The target is the hydrogenase maturation factor HypA from Gammaproteobacteria, and the starting design is a 71-residue minibinder.

Target: MHEWSLAERVRCIVLEEASGNALSSIRKVTLEVGALSCVEPGVLQFAIEKNLEDSIAADADIRIRTRMGKLKCYHCGKVFEAEDMYQACAYCNQYGFTIIDGKDMLVTGIEGV

Starting design: QNNSNLFSEEMEIKAFTIMLKAGIKKLREKGGDSKKFEKELKAYKKEPKKFSEKRKKELMEKLNKAIEKAQ

Folding the sequences together gives this model.
């Protein structure tokens, strides 16, 4: 399950940042996930919580925010915001897109003492 | 950075699979022959790295033309 592998990477980022800032506990971890990443936020949140339960972030509030992606139509070249890739282009009714943005996951905030 | 690259590769594979399936579904709805495109879908899922961006675009162009011709 890709969400578990992502959770392991999140753990590494969180704990390295905490060590670098001499934090003794982590209260909150914020992530931003692109709508076109094919990641289920609830599954990712569960995986992160489980991955961190033996760490200084065991009780951290895990917040995941989704942001819109951007697609470019292969045929007409229009660029638009999108949440999925299941439909034809609204401008030219053709299938097929380049993903411009929104396929990434980022740890955007870590809070603690 | 490195996490974004790895994640993007898996995402790219899923994204093109979604796009190709959507077009195939539309072709079938119009009564068109989807066999060629279904074979390409299987080939992509087996060996996605053999599909250059140019090859992907050409495949989608052919699929869109087939959709236009279907009744």
């Amino acid at each position: 399950m890709h969400e578990w592998s992502l959770a392991e990477r999140v753990r590494c980022i969180v704990l390295e940042e905490a060590s670098g800032n001499a934090l003794s506990s982590i209260r909150k971890v914020t992530l931003e996930v692109g709508a076109l990443s094919c990641v289920e936020p609830g599954v990712l949140q569960f995986a992160i919580e489980k991955n961190l339960e033996d760490s200084i972030a065991a009780d951290a509030d895990i917040r995941i925010r989704t942001r819109m992606g951007k697609l470019k139509c292969y045929h007409c070249g229009k660029v638009f915001e999108a949440e999925d890739m299941y439909q034809a282009c609204a401008y030219c009714n053709q299938y097929g897109f380049t993903i411009i943005d929104g396929k990434d996951m980022l740890v955007t905030g870590i809070e603690g003492v | 950075q490195n996490n974004s690259n790895l994640f993007s590769e898996e995402m790219e594979i899923k994204a093109f699979t979604i796009m190709l399936k959507a077009g195939i579904k539309k072709l079938r709805e119009k009564g068109g022959d989807s066999k060629k495109f279904e074979k390409e879908l299987k080939a992509y899922k087996k060996e996605p790295k053999k599909f250059s961006e140019k090859r992907k675009k050409e495949l989608m162009e052919k699929l869109n033309k087939a959709i236009e011709k279907a009744q």

The structures and binding effects here are all model predictions, not experimental findings.

The binder's first helix lies along the target's Cys38, Met85, Tyr86 and Tyr95. Its third helix meets target Tyr74 and Gln94 through Gly96, while its N-terminal loop reaches target Leu6, Arg9 and Lys103. Every mutation is in the binder, and the residues named as its contacts are the target's. Each variant is built from and compared with the reference, the best design so far.

## Position 10

Glu10, in the first helix, hydrogen-bonds to target His2. Is the variant with tryptophan in place of Glu10 a better binder than the reference?

Prediction: No, they are on par. Trp10 rests against His2 without the hydrogen bond, so ring packing may make up for the lost polar contact.

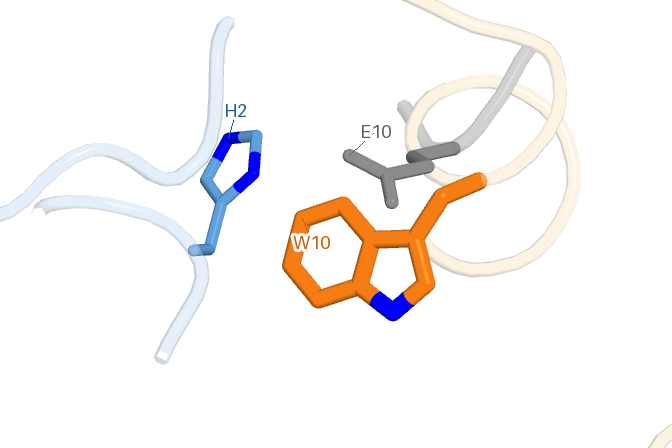
Tryptophan in place of Glu10 beside target His2, with the old side chain gray, the new one orange and the target blue. Only one of the repeated predictions is pictured each time, with dashes for its possible hydrogen bonds; the text goes by what most predictions agree on, which may be fewer bonds.

## Positions 22 and 57

Ala22 sits against target Tyr86 and Tyr95, and Lys57, in the third helix, against Tyr74. Does leucine in place of both enhance affinity?

Prediction: No, affinity is diminished. Both leucines keep the same partners, so the contacts offer no explanation, though Leu22 may crowd the tyrosines.

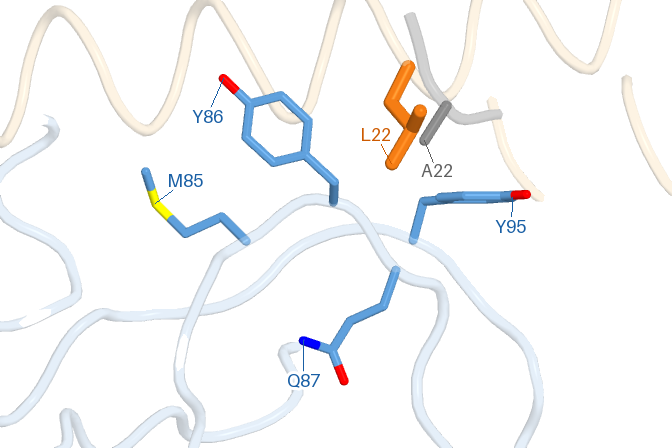
Leucine in place of Ala22, with target Met85, Tyr86, Gln87 and Tyr95.

## Positions 26 and 57

Lys26 lies against target Tyr95, and Lys57 against Tyr74. Do tryptophan in place of Lys26 and histidine in place of Lys57 improve complementarity?

Prediction: No, binding worsens greatly. The binder cannot be placed with confidence. Rings may fit these tyrosines less easily than flexible lysines do, but either mutation could be responsible.

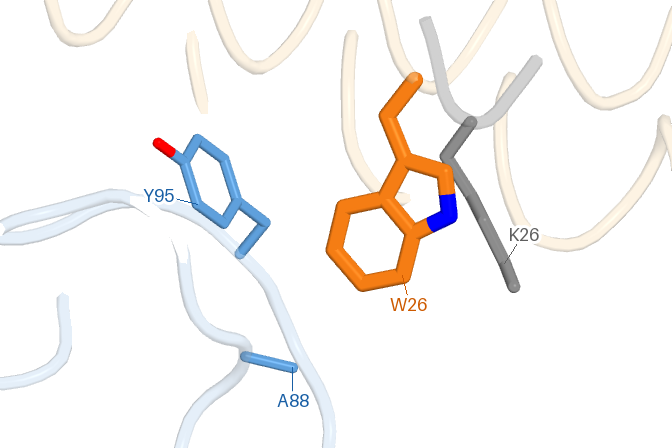
Tryptophan in place of Lys26, with target Ala88 and Tyr95.

## Positions 67 and 68

Near the third helix's end, Ile67 touches target Tyr95 and Glu68 hydrogen-bonds to Gln94. Do arginine in place of Ile67 and lysine in place of Glu68 weaken or strengthen binding?

Prediction: They weaken it. Arg67 keeps Tyr95 and hydrogen-bonds to the Asn93 backbone, but Lys68 only grazes Gln94. The new bond may not repay the lost one.

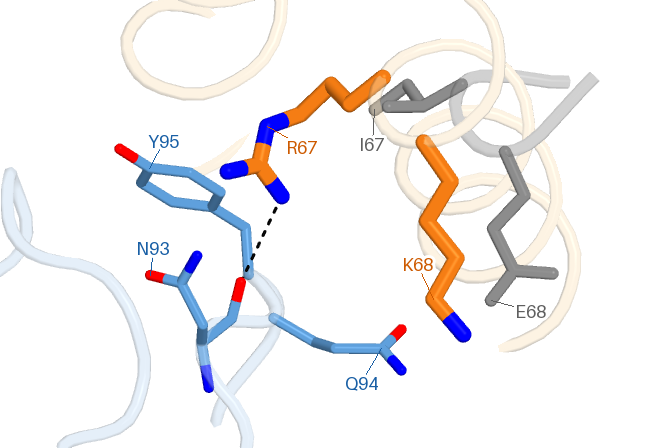
Arginine in place of Ile67 and lysine in place of Glu68, with target Asn93, Gln94 and Tyr95.

## Positions 12 and 60

Glu12 has no lasting contact, while Met60, in the third helix, lies against target Tyr74, Tyr95 and Gly96. Do aspartate in place of Glu12 and phenylalanine in place of Met60 make a better binder?

Prediction: Yes, it is the better binder, and becomes the reference. Asp12 forms a salt bridge with Lys103, and Phe60 keeps all three partners, although binder Met19 leaves Gly96. An aromatic ring plausibly suits two tyrosines and an exposed glycine backbone, but either mutation could supply the gain.

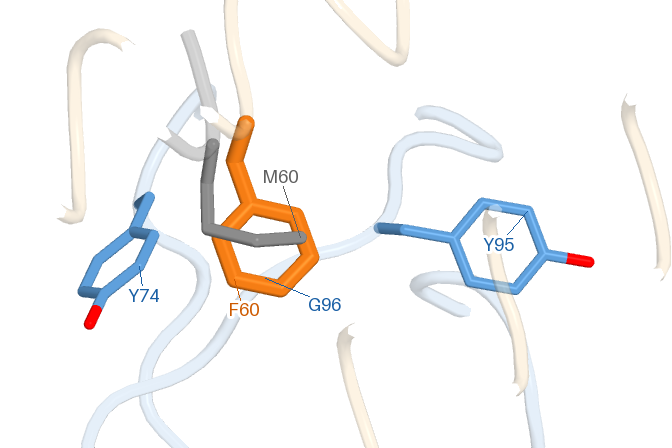
Phenylalanine in place of Met60, with target Tyr74, Tyr95 and Gly96.

## Positions 6 and 7

In the new reference, the binder's loop residue Leu6 has no steady partner, and Phe7 only brushes target His2. Do histidine in place of Leu6 and tryptophan in place of Phe7 enhance affinity?

Prediction: Yes, affinity is enhanced, and both mutations carry forward. His6 meets the target's Leu6, and Trp7 settles against Ser37, Ile99 and Lys103. Together they may anchor a loosely held loop.

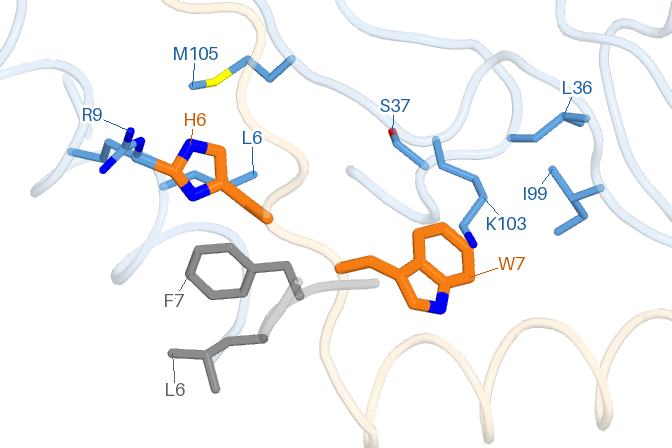
Histidine in place of Leu6 and tryptophan in place of Phe7, with target Leu6, Arg9, Leu36, Ser37, Ile99, Lys103 and Met105.

## Position 6

His6 now touches the target's Leu6. Does tryptophan in place of His6 improve complementarity?

Prediction: No, binding is essentially unchanged. Trp6 merely skims His2 and Ser5, suggesting that the contact with target Leu6 is dispensable.

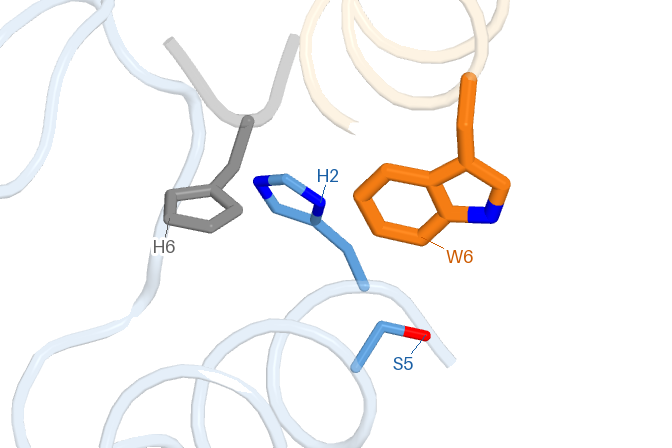
Tryptophan in place of His6, with target His2 and Ser5, the old binder laid onto the new pose.

## Positions 53 and 60

In the third helix, Glu53 grazes target Tyr74, while Phe60 contacts Tyr74, Tyr95 and Gly96. Do tyrosine in place of Glu53 and leucine in place of Phe60 weaken or strengthen binding?

Prediction: They weaken it greatly. Tyr53 still only grazes Tyr74, and Leu60 loses Tyr95. Binder Asn64 picks up Tyr95, but Lys57 leaves Tyr74. Losing the ring at 60 is a plausible cause, though it is not tested alone.

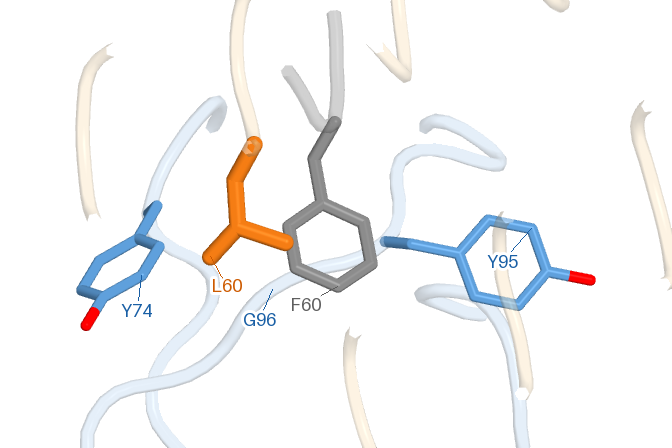
Leucine in place of Phe60, with target Tyr74, Tyr95 and Gly96.

## Positions 19 and 57

Met19, in the first helix, rests on target Met85 and Phe97, and Lys57 on Tyr74. Do histidine in place of Met19 and leucine in place of Lys57 make a better binder?

Prediction: No, it is a poorer binder. His19 keeps its partners, reaches Tyr95 and Gly96, and hydrogen-bonds to the Met85 and Gly96 backbones. Leu57 keeps Tyr74, while binder Ala22 loses Tyr95. Burying a polar ring may cost more than its bonds return, but Leu57 has now appeared in two setbacks.

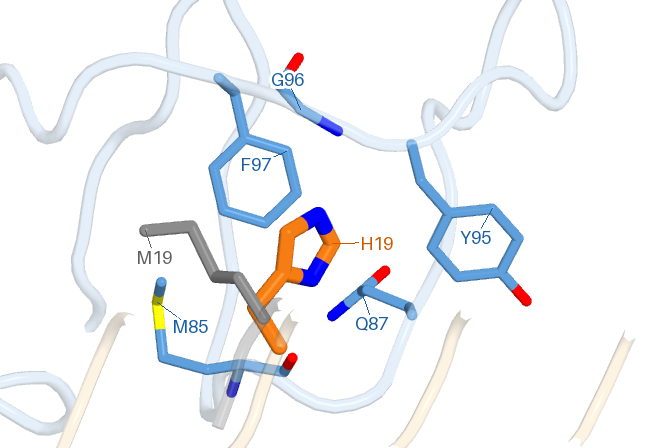
Histidine in place of Met19, with target Met85, Gln87, Tyr95, Gly96 and Phe97.

## Positions 11 and 60

Met11, in the first helix, touches target His2, and Phe60 spans Tyr74, Tyr95 and Gly96. Do glutamate in place of Met11 and isoleucine in place of Phe60 enhance affinity?

Prediction: No, affinity is sharply diminished. Glu11 gains a hydrogen bond to His2, but Ile60 retains only Tyr74. A short, branched side chain probably cannot cover the same surface, and the new charge at 11 may also cost something.

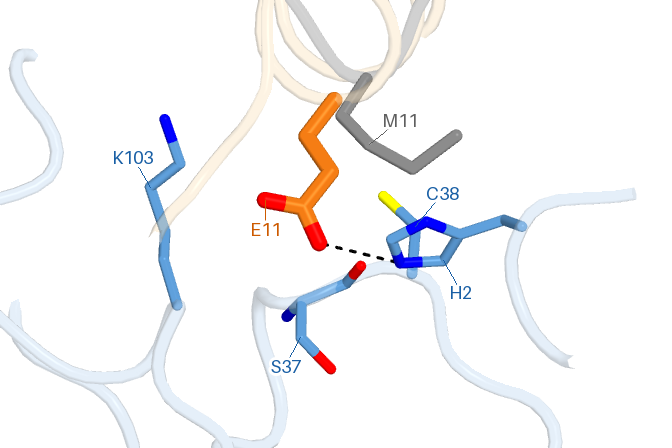
Glutamate in place of Met11, with target His2, Ser37, Cys38 and Lys103.

## Positions 19 and 68

Met19 lies on target Met85 and Phe97, and Glu68 hydrogen-bonds to Gln94. Do alanine in place of Met19 and lysine in place of Glu68 improve complementarity?

Prediction: No, binding worsens greatly. Ala19 reaches only Phe97, Lys68 has no stable partner, and the binder shifts, rearranging its loop contacts. A hydrophobic gap and a missing hydrogen bond could both contribute.

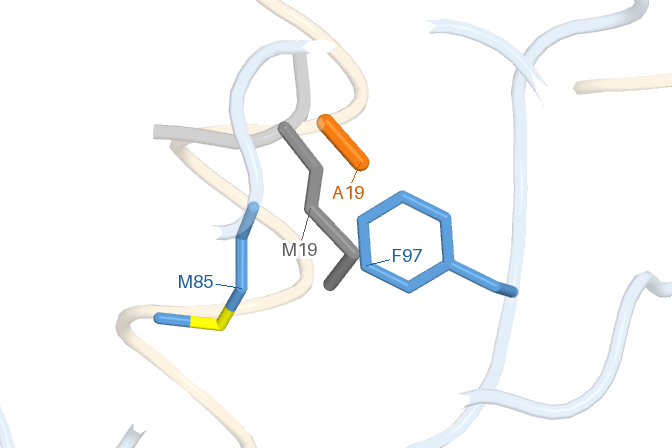
Alanine in place of Met19, with target Met85 and Phe97.

## Positions 19 and 60

Met19 and Phe60 cover neighboring patches, one at target Met85 and Phe97, the other at Tyr74, Tyr95 and Gly96. Do phenylalanine in place of Met19 and glutamine in place of Phe60 weaken or strengthen binding?

Prediction: They weaken it greatly. No reliable binding geometry emerges. Phe19 may be too rigid for its site, or Gln60 too polar to replace the ring.

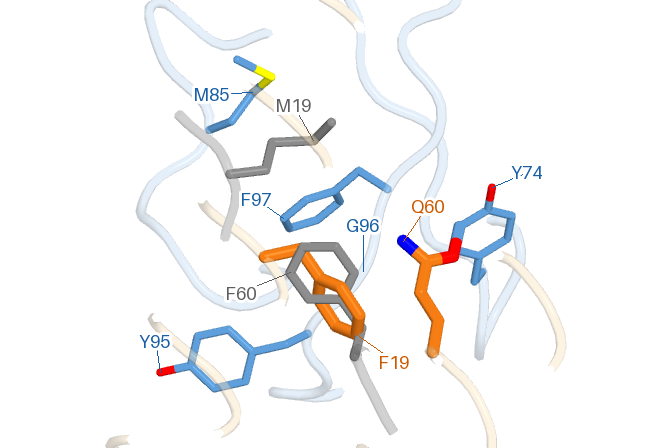
Phenylalanine in place of Met19 and glutamine in place of Phe60, with target Tyr74, Met85, Tyr95, Gly96 and Phe97.

## Position 2

Asn2, near the tip of the binder's loop, touches target Ile13. Does aspartate in place of Asn2 make a better binder?

Prediction: No, the two are on par. Asp2 finds no consistent partner, while binder Asn64 gains a hydrogen bond to Gln94. The Ile13 contact seems to matter little in this reference.

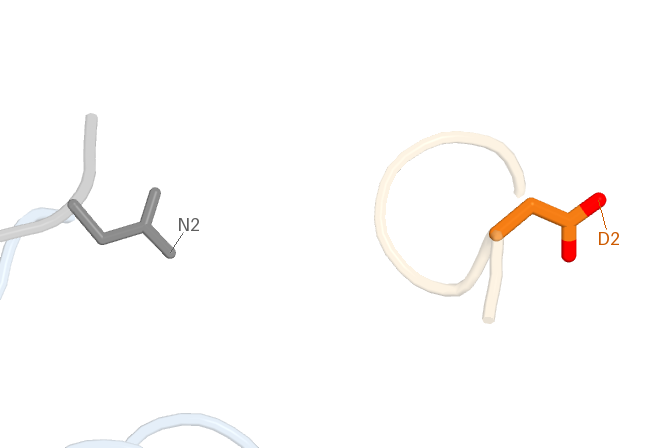
Aspartate in place of Asn2, the old binder laid onto the new pose, with no target residue close enough to draw.

## Positions 26 and 64

Lys26 rests on target Tyr95, while Asn64 touches Gln94 and hydrogen-bonds to the Tyr95 backbone. Do phenylalanine in place of Lys26 and arginine in place of Asn64 enhance affinity?

Prediction: No, affinity is sharply diminished. The arrangement of the complex becomes uncertain, as in the other variant with a ring at 26. Arginine could also be too long to reproduce asparagine's close backbone bond.

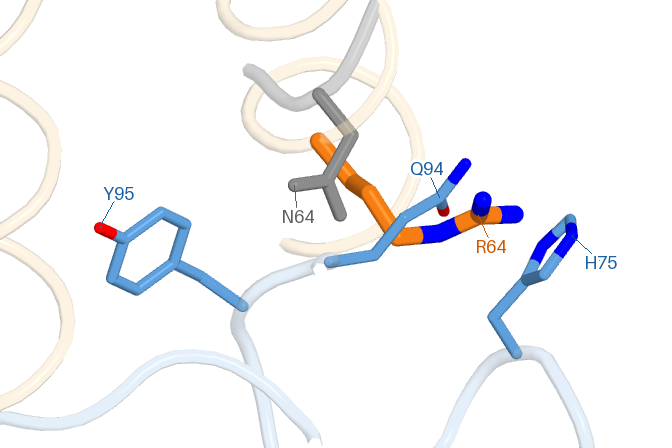
Arginine in place of Asn64, with target His75, Gln94 and Tyr95, the variant laid onto the earlier design's pose.

## Position 4

Ser4, in the loop, makes only glancing contact with target Arg9, Asp104 and Met105. Does isoleucine in place of Ser4 improve complementarity?

Prediction: Yes, binding improves, and this variant becomes the reference. Ile4 nestles against Arg9, Val10, Ile13 and Met105, and pairs backbone to backbone with Met105. Binder Asn2 pairs likewise with Val107, Asn3 hydrogen-bonds to Asp104, and Met19 gains Ile99. Isoleucine favors extended backbones, so it probably both fills a hydrophobic groove and aligns the loop with the target's strand.

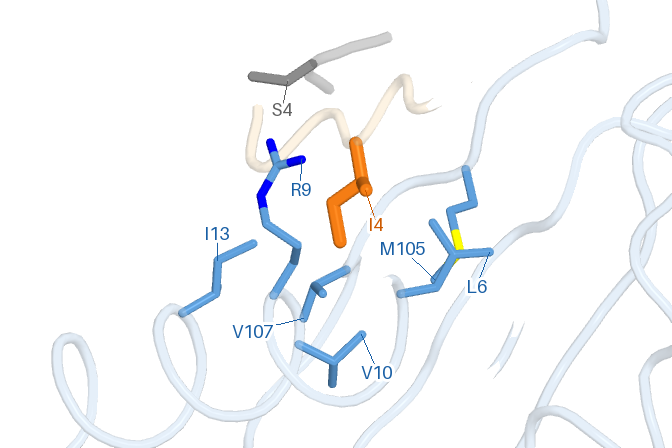
Isoleucine in place of Ser4, with target Leu6, Arg9, Val10, Ile13, Met105 and Val107.

## Positions 12 and 23

In this reference's first helix, Asp12 holds no steady contact, and Gly23 brushes target Tyr95. Do glutamate in place of Asp12 and alanine in place of Gly23 weaken or strengthen binding?

Prediction: Neither; it holds steady. Glu12 grazes Lys103 and Ala23 meets Tyr95, but binder Met19 loses Ile99 and Lys25 loses Tyr86. These small changes may cancel.

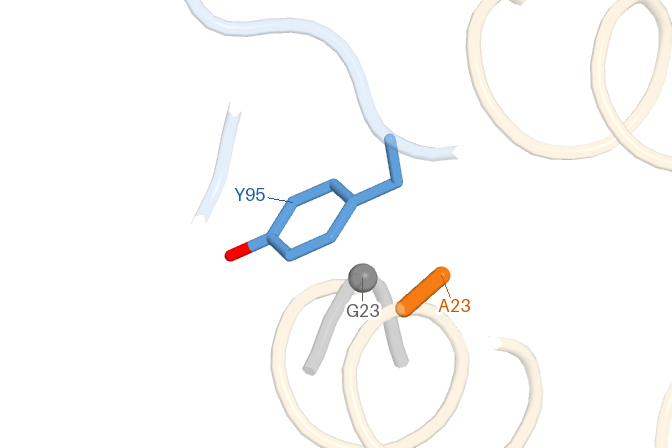
Alanine in place of Gly23, with target Tyr95.

## Positions 22 and 53

Ala22 sits against target Tyr86 and Tyr95, and Glu53 skims Tyr74. Do lysine in place of Ala22 and tryptophan in place of Glu53 make a better binder?

Prediction: No, it is a much poorer binder. Lys22 keeps both tyrosines, and Trp53 only brushes Tyr74 and Thr98. Binder Asp12 regains its salt bridge, but Met19 loses Ile99 and Lys25 loses Tyr86. Crowding at 22 would fit the leucine result, although a ring at 53 has also accompanied an earlier large loss.

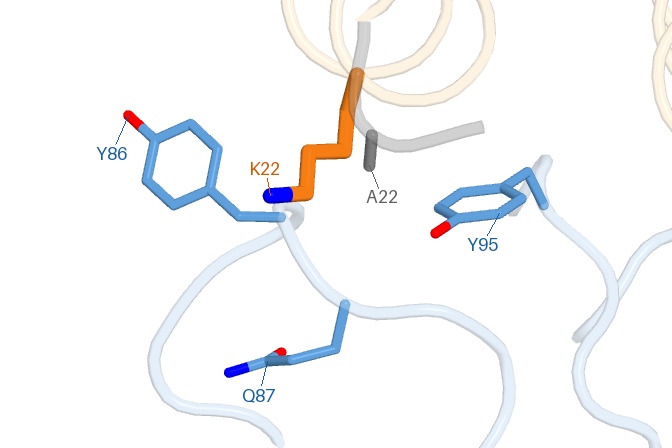
Lysine in place of Ala22, with target Tyr86, Gln87 and Tyr95.

## Position 6 again

His6 now lightly touches target His2, Leu6 and Arg9. Does leucine in place of His6 enhance affinity?

Prediction: No, affinity is diminished. The new leucine packs against the target's Leu6, Asp104 and Met105, and binder Met11 gains Ser37 while Met19 loses Ile99. The contacts do not explain the decline, and closer packing is evidently no guarantee.

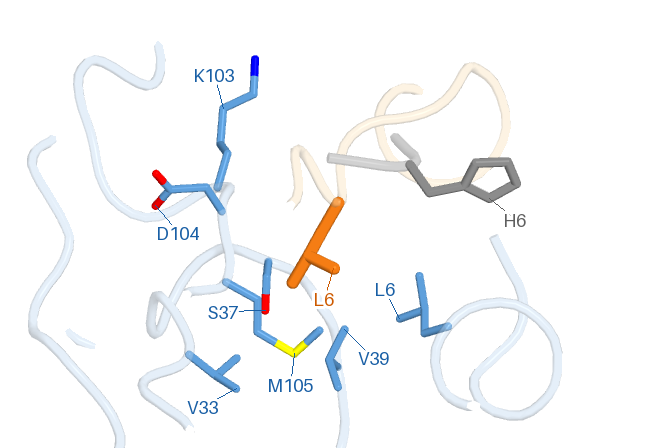
Leucine in place of His6, with target Leu6, Val33, Ser37, Val39, Lys103, Asp104 and Met105.

## Position 3

Asn3, in the loop, hydrogen-bonds to target Asp104 and touches Leu106. Does arginine in place of Asn3 improve complementarity?

Prediction: No, binding is about the same. Arg3 forms a salt bridge with Asp104, but loses Leu106 and approaches the target's Arg67. Repulsion may offset the attraction.

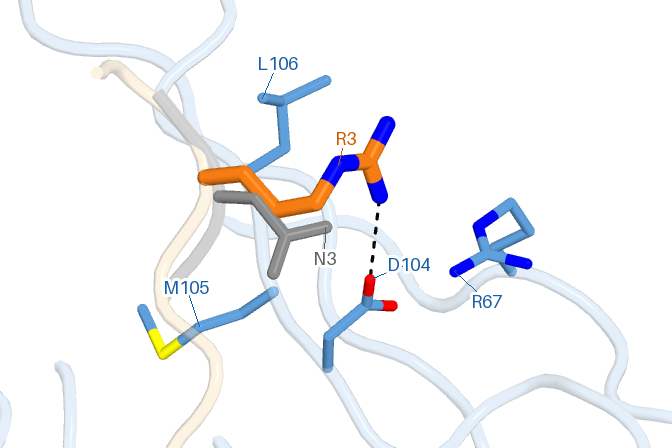
Arginine in place of Asn3, with target Arg67, Asp104, Met105 and Leu106.

## The overall best design

The best design carries Ile4, His6, Trp7, Asp12 and Phe60. It is predicted to bind far better than the start, with a confidently modelled interface.

Final design: QNNINHWSEEMDIKAFTIMLKAGIKKLREKGGDSKKFEKELKAYKKEPKKFSEKRKKELFEKLNKAIEKAQ

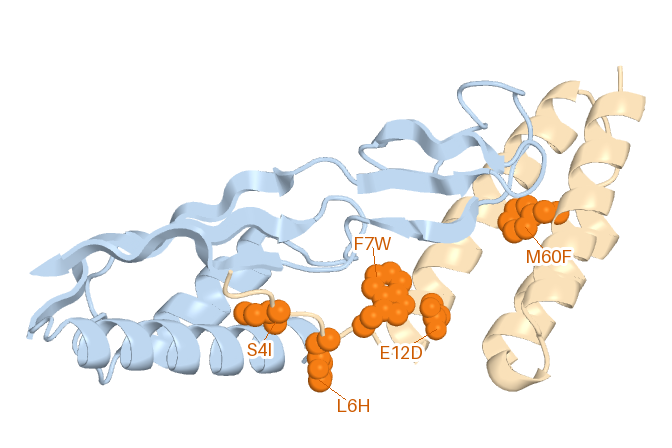
The whole final complex, target pale blue and binder pale orange, with side chains that differ from the start as orange spheres.

## What the target wants

The predictions favor two anchoring regions. In the binder's loop, they favor a branched hydrophobic residue at 4, lying against target Val10, Ile13 and Met105, with backbone pairing to Met105 and Val107. They also favor tryptophan at 7, against Ser37, Ile99 and Lys103, introduced together with histidine at 6.

On the helices, they favor an aromatic ring at 60, across target Tyr74, Tyr95 and Gly96, flexible methionine at 19, and a small residue at 22. Lysines at 26 and 57 accompany the target's tyrosines, while Asn64 and Glu68 hydrogen-bond around Gln94. Positions 2, 3, 10, 12 and 23 appear more forgiving.

The predictions disfavor leucine at 6, bulk at 22, rings at 26 or 53, lysine at 68, and the replacements tried for Met19, Lys57 and Phe60. Only the warning at 6 rests on a single mutation; the others come from pairs and are less certain.